The starting design is a nanobody modelled against small ribosomal subunit protein bS6 from the FCB group. All structures and binding effects here are computed from modelled interfaces, not measured.

Target sequence: MSRHYELTLIVDSQSGDEAVSQVVEKYESFLNDNGADPVVADRRGVRKLAYEIKKQVQADYTYFQFTGESPMVQEMDRQLRLDQSVLRHLFIKMDQAPIVPNEEPETDSENGDELSGEEQSDSSEESKE

Starting nanobody: DVQLVESGGGLVQPGGSLRLSCAASGDFESINRMGWYRQAPGKQRELVATITSGGIIRYADSVKGRFTISRDNAKNTVYLQMNSLRPEDTAVYYCNAFVRRRSGIYVNYWGQGTLVTVSS

This is the structural model for those sequences.
Amino acid sequence: MSRHYELTLIVDSQSGDEAVSQVVEKYESFLNDNGADPVVADRRGVRKLAYEIKKQVQADYTYFQFTGESPMVQEMDRQLRLDQSVLRHLFIKMDQAPIVPNEEPETDSENGDELSGEEQSDSSEESKE
Amino acid sequence: DVQLVESGGGLVQPGGSLRLSCAASGDFESINRMGWYRQAPGKQRELVATITSGGIIRYADSVKGRFTISRDNAKNTVYLQMNSLRPEDTAVYYCNAFVRRRSGIYVNYWGQGTLVTVSS
Repeated sequence: MSRHYELTLIVDSQSGDEAVSQVVEKYESFLNDNGADPVVADRRGVRKLAYEIKKQVQADYTYFQFTGESPMVQEMDRQLRLDQSVLRHLFIKMDQAPIVPNEEPETDSENGDELSGEEQSDSSEESKE
Repeated sequence: DVQLVESGGGLVQPGGSLRLSCAASGDFESINRMGWYRQAPGKQRELVATITSGGIIRYADSVKGRFTISRDNAKNTVYLQMNSLRPEDTAVYYCNAFVRRRSGIYVNYWGQGTLVTVSS
């Protein structure tokens, strides 16, 4: 049974950007090869850690959002625990599927509201659309 | 991997203009969306403008009418023309590209940021 997940991946950045990319791509390939679909990654780059991990005060952050089956996630978790390049990882179950860019509605281009300045007519200010 | 190189930030007086640009290079199948986000001190990063490869554009309400985004698909470059700048536009501006890898996975990449300071 497929479920939606977010994986936060925190990678040792001391060996440089290419080494980080290799680690991230390893887990991208794992997801792709094990039937996760869709898969969306967010490469946030090097960020300061809230506290030192393995004598490091910064590390590379990537978020994966994906839909996949529990046995695949269990195996990914096992591999992540053994990977010395991964300083921390966290899986969170999500209520909604990952947002794929090509599936965002193009009709959300609400260019037609550029004049709402004094319109105020429906001042239900929180009535968001 | 993909690299984003931003340029065009700097110090400007209120009412002035700046033009940001960001070029993407590296290994990818396509770049589905490019855009600009900004982050002021103590605040969360927020959308400024995005543009898809097909030309669909979105702006934050706070910049509509003052900022114009455009894109050169052949050069994989996105531009942000910022006019009528205000002190509240002061922030680090980040380029963003939403890229389809040859594997079919989608990845968001971010630039390192370029500082825009609007000082009265």

Numbering runs sequentially along each chain, not by an antibody scheme. The binder's CDR3 lies along a target strand, with backbone hydrogen bonds from Tyr106 to target Val39 and Ala41 and from Asn108 to target Ala41 and Arg43. Binder Ile105, Val107, Tyr109 and Trp110 pack along this strand, while Phe98 and Tyr106 meet a target loop at Pro101. Salt bridges join binder Asp1 to target Arg43, binder Arg33 to target Glu104, and binder Arg101 to helical target Glu25 and Glu28. Each step alters the template, meaning the best design so far, and is compared with it.

Step 1 introduces R58Y and F98V, and the variant ranks far worse, with no reliable pose. Binder Arg58 in CDR2 has no steady contact to lose, whereas Phe98 packs against target Pro101. Valine may be too short to reach the proline, but neither substitution is isolated.

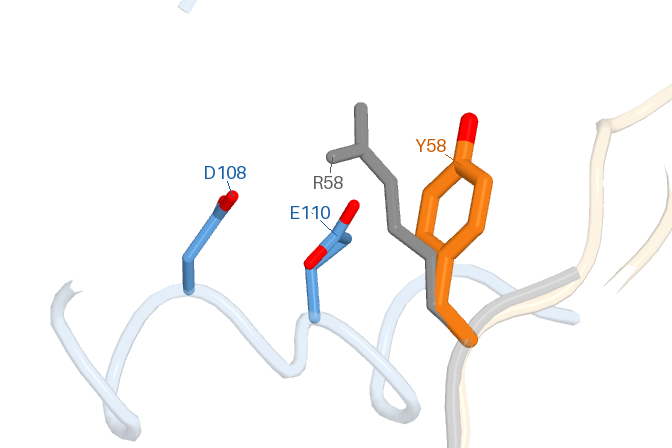
R58Y overlaid on the template pose near target Asp108 and Glu110, with the old side chain gray, the new one orange and target residues blue. Dashes in these pictures mark polar contacts in a single prediction; a bond that most other predictions lack is treated as absent in the text.

Step 2 pairs R58K with V107H, for a large predicted loss. The complex can no longer be placed with confidence. Lysine preserves the charge at 58, so the likelier cause is the bulkier, polar histidine where valine rests against target Ala41 and Arg43.

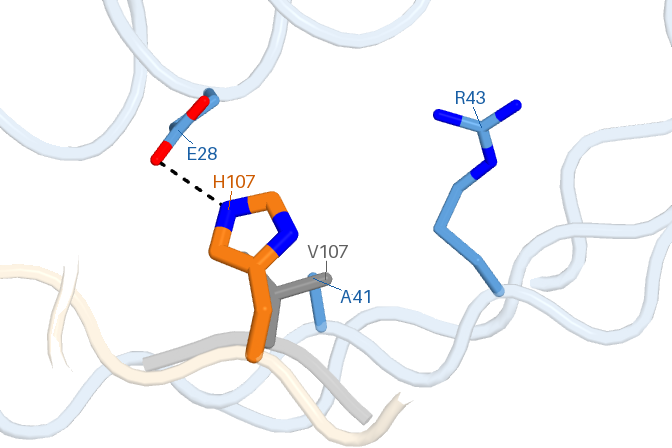
V107H with target Glu28, Ala41 and Arg43.

Step 3 makes R33S in CDR1, and predicted affinity is higher. The salt bridge to target Glu104 disappears, and serine forms no steady contact. The pose shifts, bringing binder Asn32 against target Pro101 while binder Asp1 stops packing on target Ser21. The shorter side chain may allow a better seating, worth more than the ion pair. R33S enters the template.

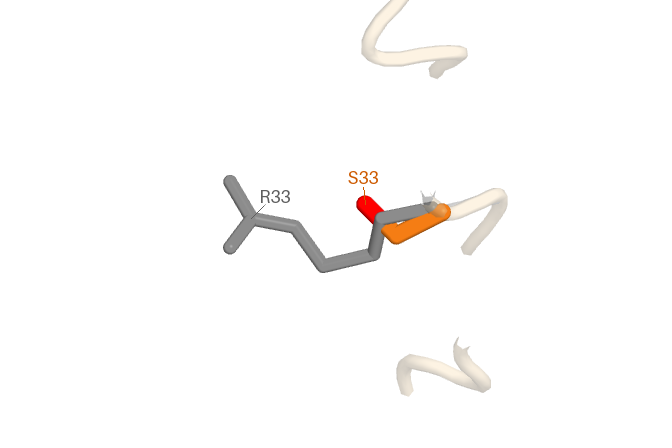
R33S, with the old binder overlaid on the new pose and no target residue near enough to draw.

Step 4, Y59F with I105D, is strongly disfavored by the calculation and yields no dependable pose. Binder Tyr59 in CDR2 makes no steady contact, but Ile105 packs on target Glu28 and Val39. Aspartate would remove nonpolar surface and put a negative charge beside the glutamate, a plausible source of the loss.

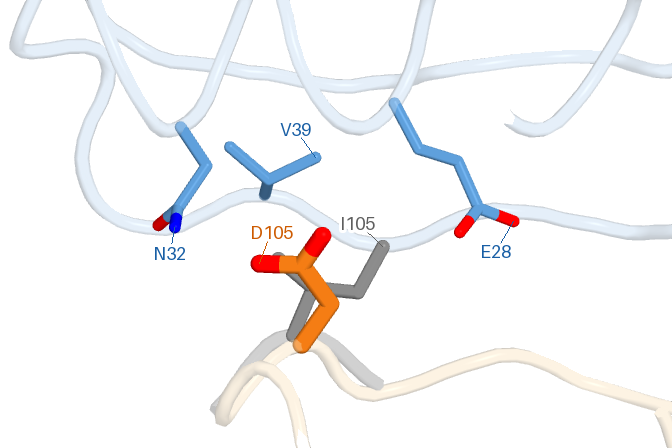
I105D overlaid on the template pose beside target Glu28, Asn32 and Val39.

Step 5 combines F98Y and S103G and ranks worse. In the template, binder Phe98 touches both target Val40 and Pro101; tyrosine keeps only the proline. Glycine, like the CDR3 serine it replaces, merely grazes target Asn32. The pose moves, and binder Asn108 gains a hydrogen bond to target Asp42. The added hydroxyl may suit this nonpolar patch poorly, although greater loop flexibility could also contribute.

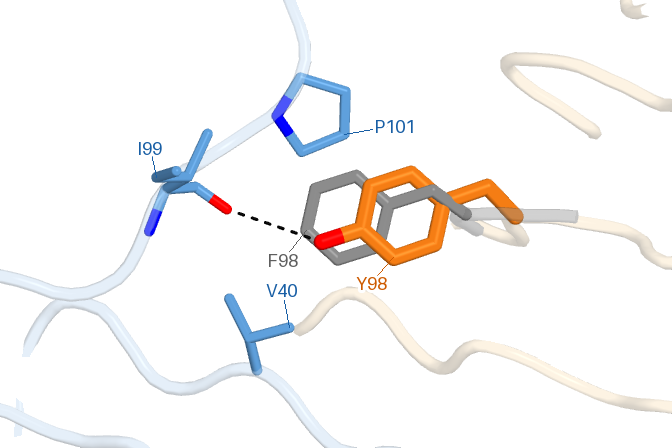
F98Y with target Val40, Ile99 and Pro101.

Step 6 makes Y106F, leaving predicted affinity essentially unchanged. Phenylalanine retains the backbone bonds to target Val39 and Ala41 and the packing on target Val100 and Pro101. The hydroxyl appears dispensable, but the template keeps tyrosine.

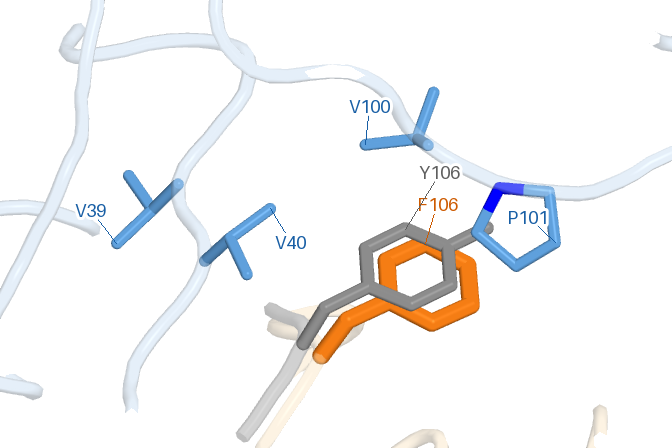
Y106F with target Val39, Val40, Val100 and Pro101.

With S33R and V107P, step 7 is far less likely to bind, by the model. No credible pose emerges. The first substitution undoes step 3, and the second puts proline between the two binder residues that pair with the target strand. Proline's constrained backbone could distort that pairing, though its share of the loss is unknown.

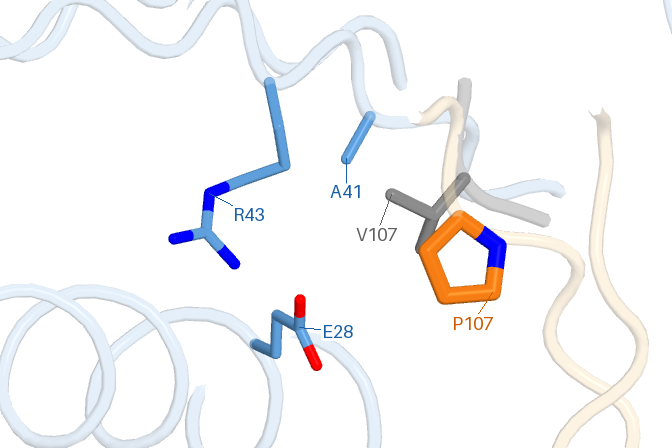
V107P overlaid on the template pose near target Glu28, Ala41 and Arg43.

Step 8 brings Y59N and S103D, and predicted affinity is much lower, with the pose left uncertain. Binder Tyr59 has no steady partner and Ser103 only brushes target Asn32, so lost contacts explain little. Repulsion between the new aspartate and nearby target Glu28 is one possibility.

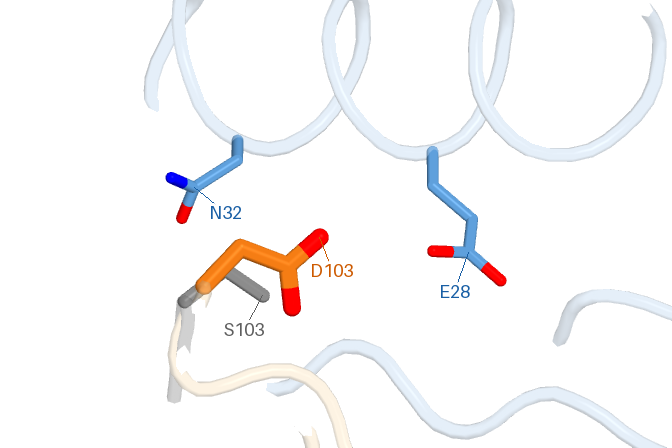
S103D overlaid on the template pose near target Glu28 and Asn32.

Step 9 joins F98Y to I105W and ranks far below the template. The model finds no convincing placement. Both substitutions enlarge side chains that already pack, binder Phe98 on target Val40 and Pro101 and binder Ile105 on target Glu28 and Val39, so either could crowd the interface.

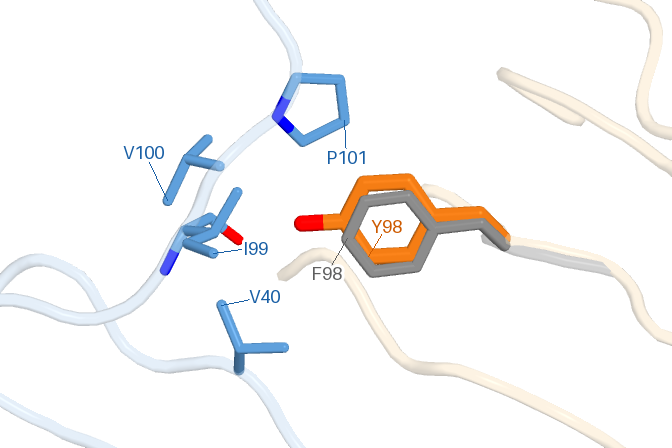
F98Y overlaid on the template pose with target Val40, Ile99, Val100 and Pro101.

Step 10, Y106L alone, gives a predicted loss. Leucine keeps the backbone bond to target Ala41 but loses the one to Val39, along with the packing on target Val100 and Pro101. As the pose shifts, binder Asn32 leaves that proline and binder Asn108 gains a hydrogen bond to target Asp42. Together with step 6, this suggests that the site needs an aromatic ring rather than hydrophobicity alone.

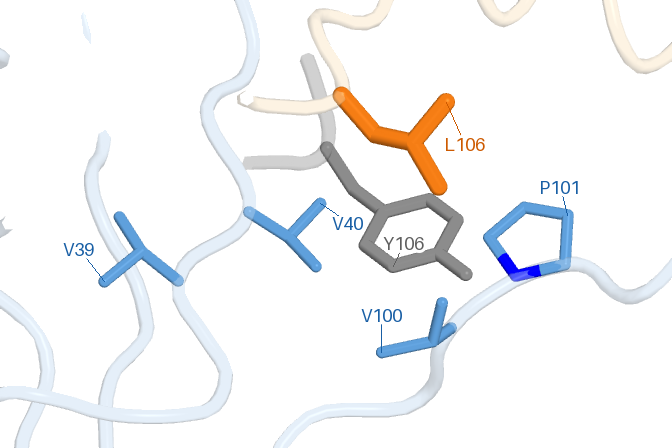
Y106L with target Val39, Val40, Val100 and Pro101.

Step 11 carries Y59Q and I105H and ranks far worse. Binder position 59 still has no steady partner. In a shifted pose, histidine keeps isoleucine's packing partners, target Glu28 and Val39, adds packing on target Asn32, and hydrogen-bonds to Glu28 and Asn32. These richer contacts do not explain the result; burying a polar ring may cost more than its bonds return.

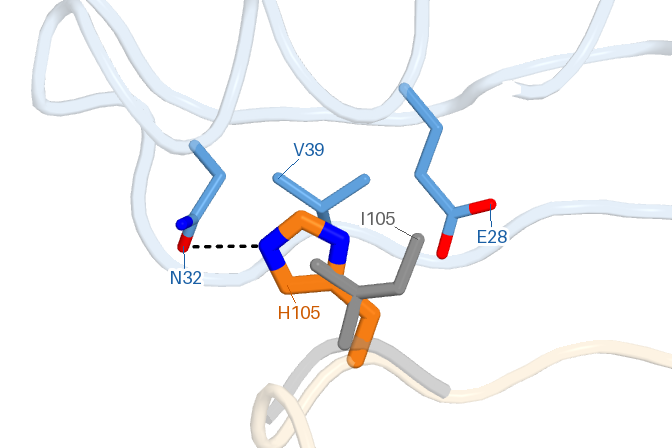
I105H with target Glu28, Asn32 and Val39.

In step 12, S103D and Y106L together produce a large predicted loss, and no pose is trustworthy. Leucine again removes the ring that packs on target Val100 and Pro101. Because Y106L alone is less damaging, the aspartate probably adds a penalty on approaching the acidic target helix.

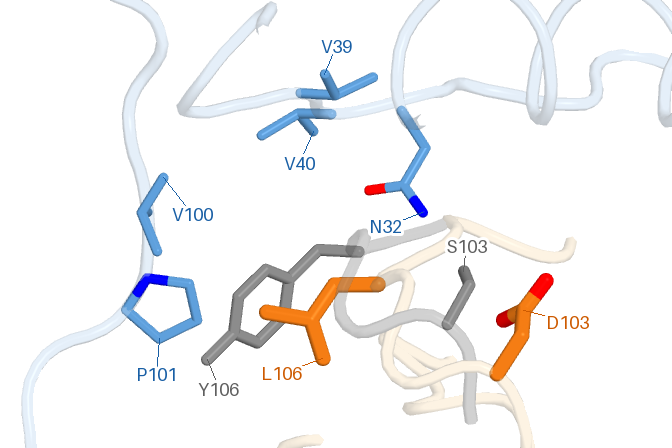
Y106L and S103D overlaid on the template pose with target Asn32, Val39, Val40, Val100 and Pro101.

Step 13 makes I105W by itself, and the calculation strongly disfavors it. Isoleucine's fit against target Glu28 and Val39 gives way to an unresolved pose, so this substitution could by itself account for step 9. With the aspartate and histidine variants, it suggests a site suited to a compact, nonpolar side chain.

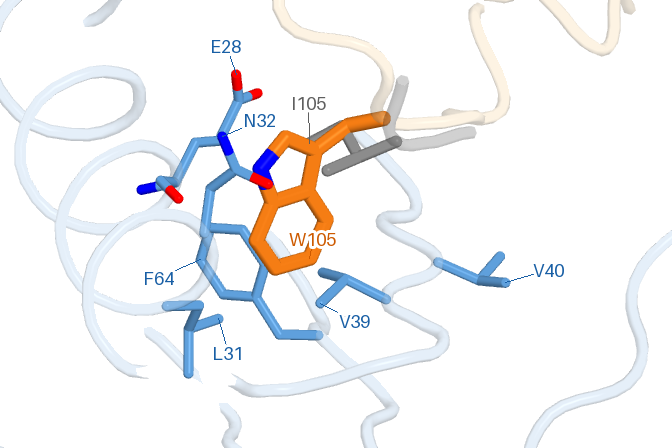
I105W overlaid on the template pose among target Glu28, Leu31, Asn32, Val39, Val40 and Phe64.

Step 14 places I56R and Y59R in CDR2, for a predicted gain. Neither original residue holds the target steadily, nor does Arg56, and Arg59 only skims target Ser121. Direct contacts therefore offer little explanation, though added positive charge may attract the target's acidic C-terminal tail. Both substitutions are carried forward.

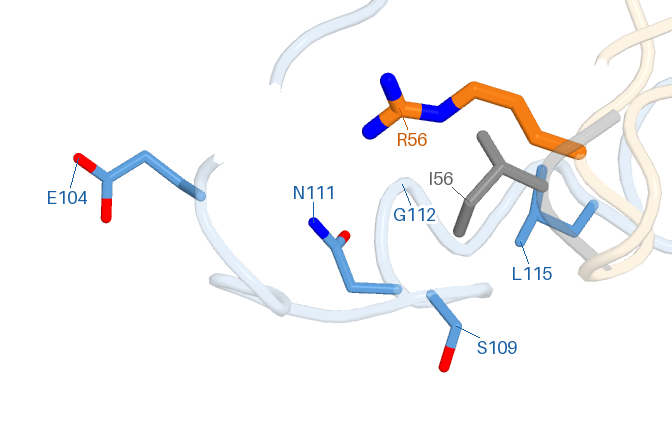
I56R with target Glu104, Ser109, Asn111, Gly112 and Leu115.

Step 15, N32Y with R58N, ranks better. The pose adjusts, and binder Tyr32 in CDR1 packs on target Pro101 as asparagine did, while position 58 remains without a steady contact. An aromatic face may cover the proline more effectively, but the two effects cannot be separated. Both join the template.

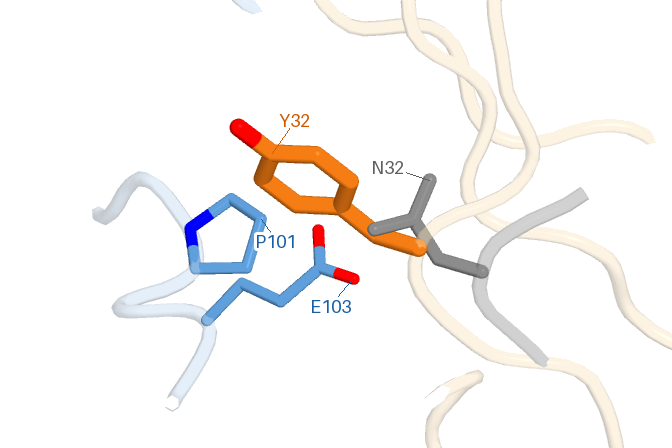
N32Y with target Pro101 and Glu103.

Step 16 introduces Y32R and S53R, and predicted affinity falls sharply. Binder Arg32 trades packing on target Pro101 for a salt bridge to target Glu103, while CDR2 position 53 has no steady contact before or after. In the shifted pose, binder Arg100 also pairs with and packs on Glu103, and binder Thr52 touches target Glu104. However, binder Asp1 loses its packing on target Ser21, binder Phe98 leaves target Val40, and binder Ser103 loses a hydrogen bond that it makes to target Glu28 in the template. The new ion pairs may pull the binder from a better seat.

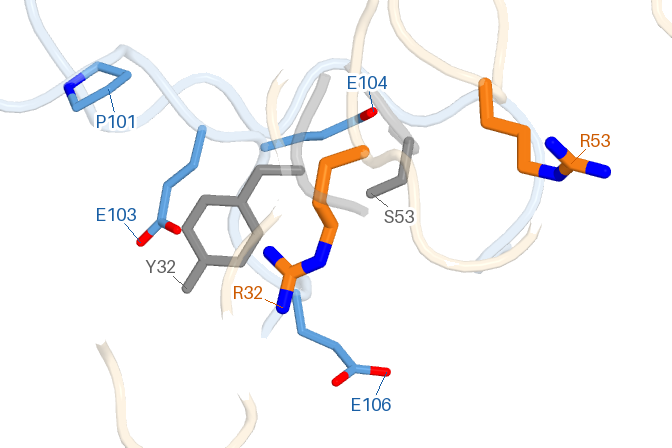
Y32R and S53R with target Pro101, Glu103, Glu104 and Glu106.

Step 17 combines S53K and Y106F and ranks about level with the template. Lysine, like serine, finds no steady partner, and phenylalanine again preserves the backbone bonds and the packing on target Val100 and Pro101. The pose shifts and binder Ser103 loses its bond to target Glu28, at no evident net cost. Neither substitution is retained.

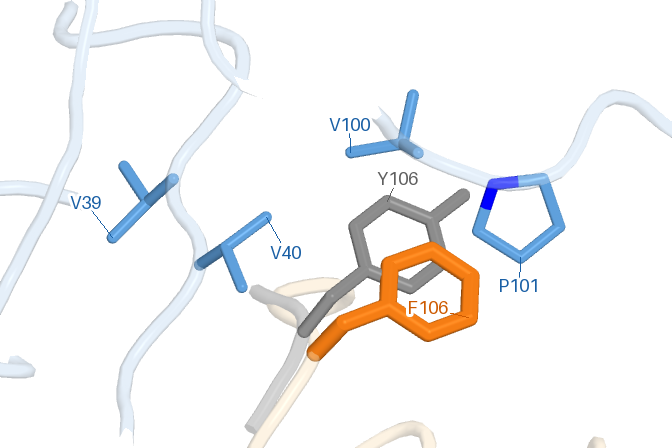
Y106F with target Val39, Val40, Val100 and Pro101.

The best design is that of step 15, carrying N32Y, R33S, I56R, R58N and Y59R. It ranks far better than the start, and its interface is predicted with confidence.

Final nanobody: DVQLVESGGGLVQPGGSLRLSCAASGDFESIYSMGWYRQAPGKQRELVATITSGGRINRADSVKGRFTISRDNAKNTVYLQMNSLRPEDTAVYYCNAFVRRRSGIYVNYWGQGTLVTVSS

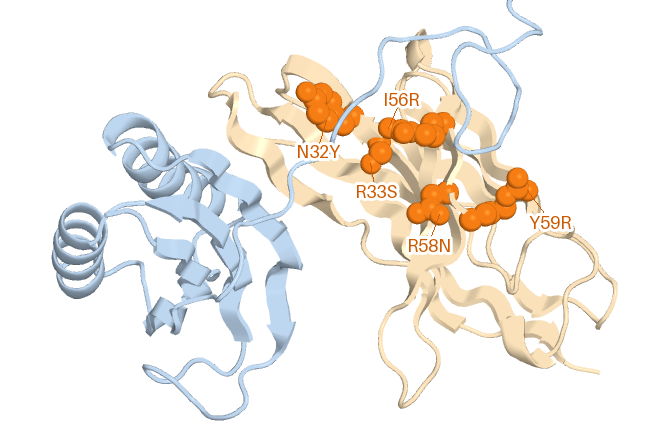
The final complex, with the target pale blue, the binder pale orange and side chains that differ from the start as orange spheres.

The predictions favor a binder whose CDR3 pairs with target Val39 to Arg43 through the backbone of positions 106 and 108. They favor compact nonpolar residues at binder 105 and, less certainly, 107, and tyrosine or phenylalanine at 106. Binder Phe98 and Tyr32 complete the aromatic cover over target Pro101. Binder Asp1, Arg101 and Trp110 keep their polar contacts with target Arg43, the helical glutamates and Asp42, respectively, but are never varied. Serine is preferred to arginine at binder 33, and the arginine pair at 56 and 59 is favored without any firm contact. The calculations argue against bulk at 105 and leucine at 106 and, from paired substitutions only, against acidic residues at 103 or 105, proline at 107, and trading packing on target Pro101 for salt bridges.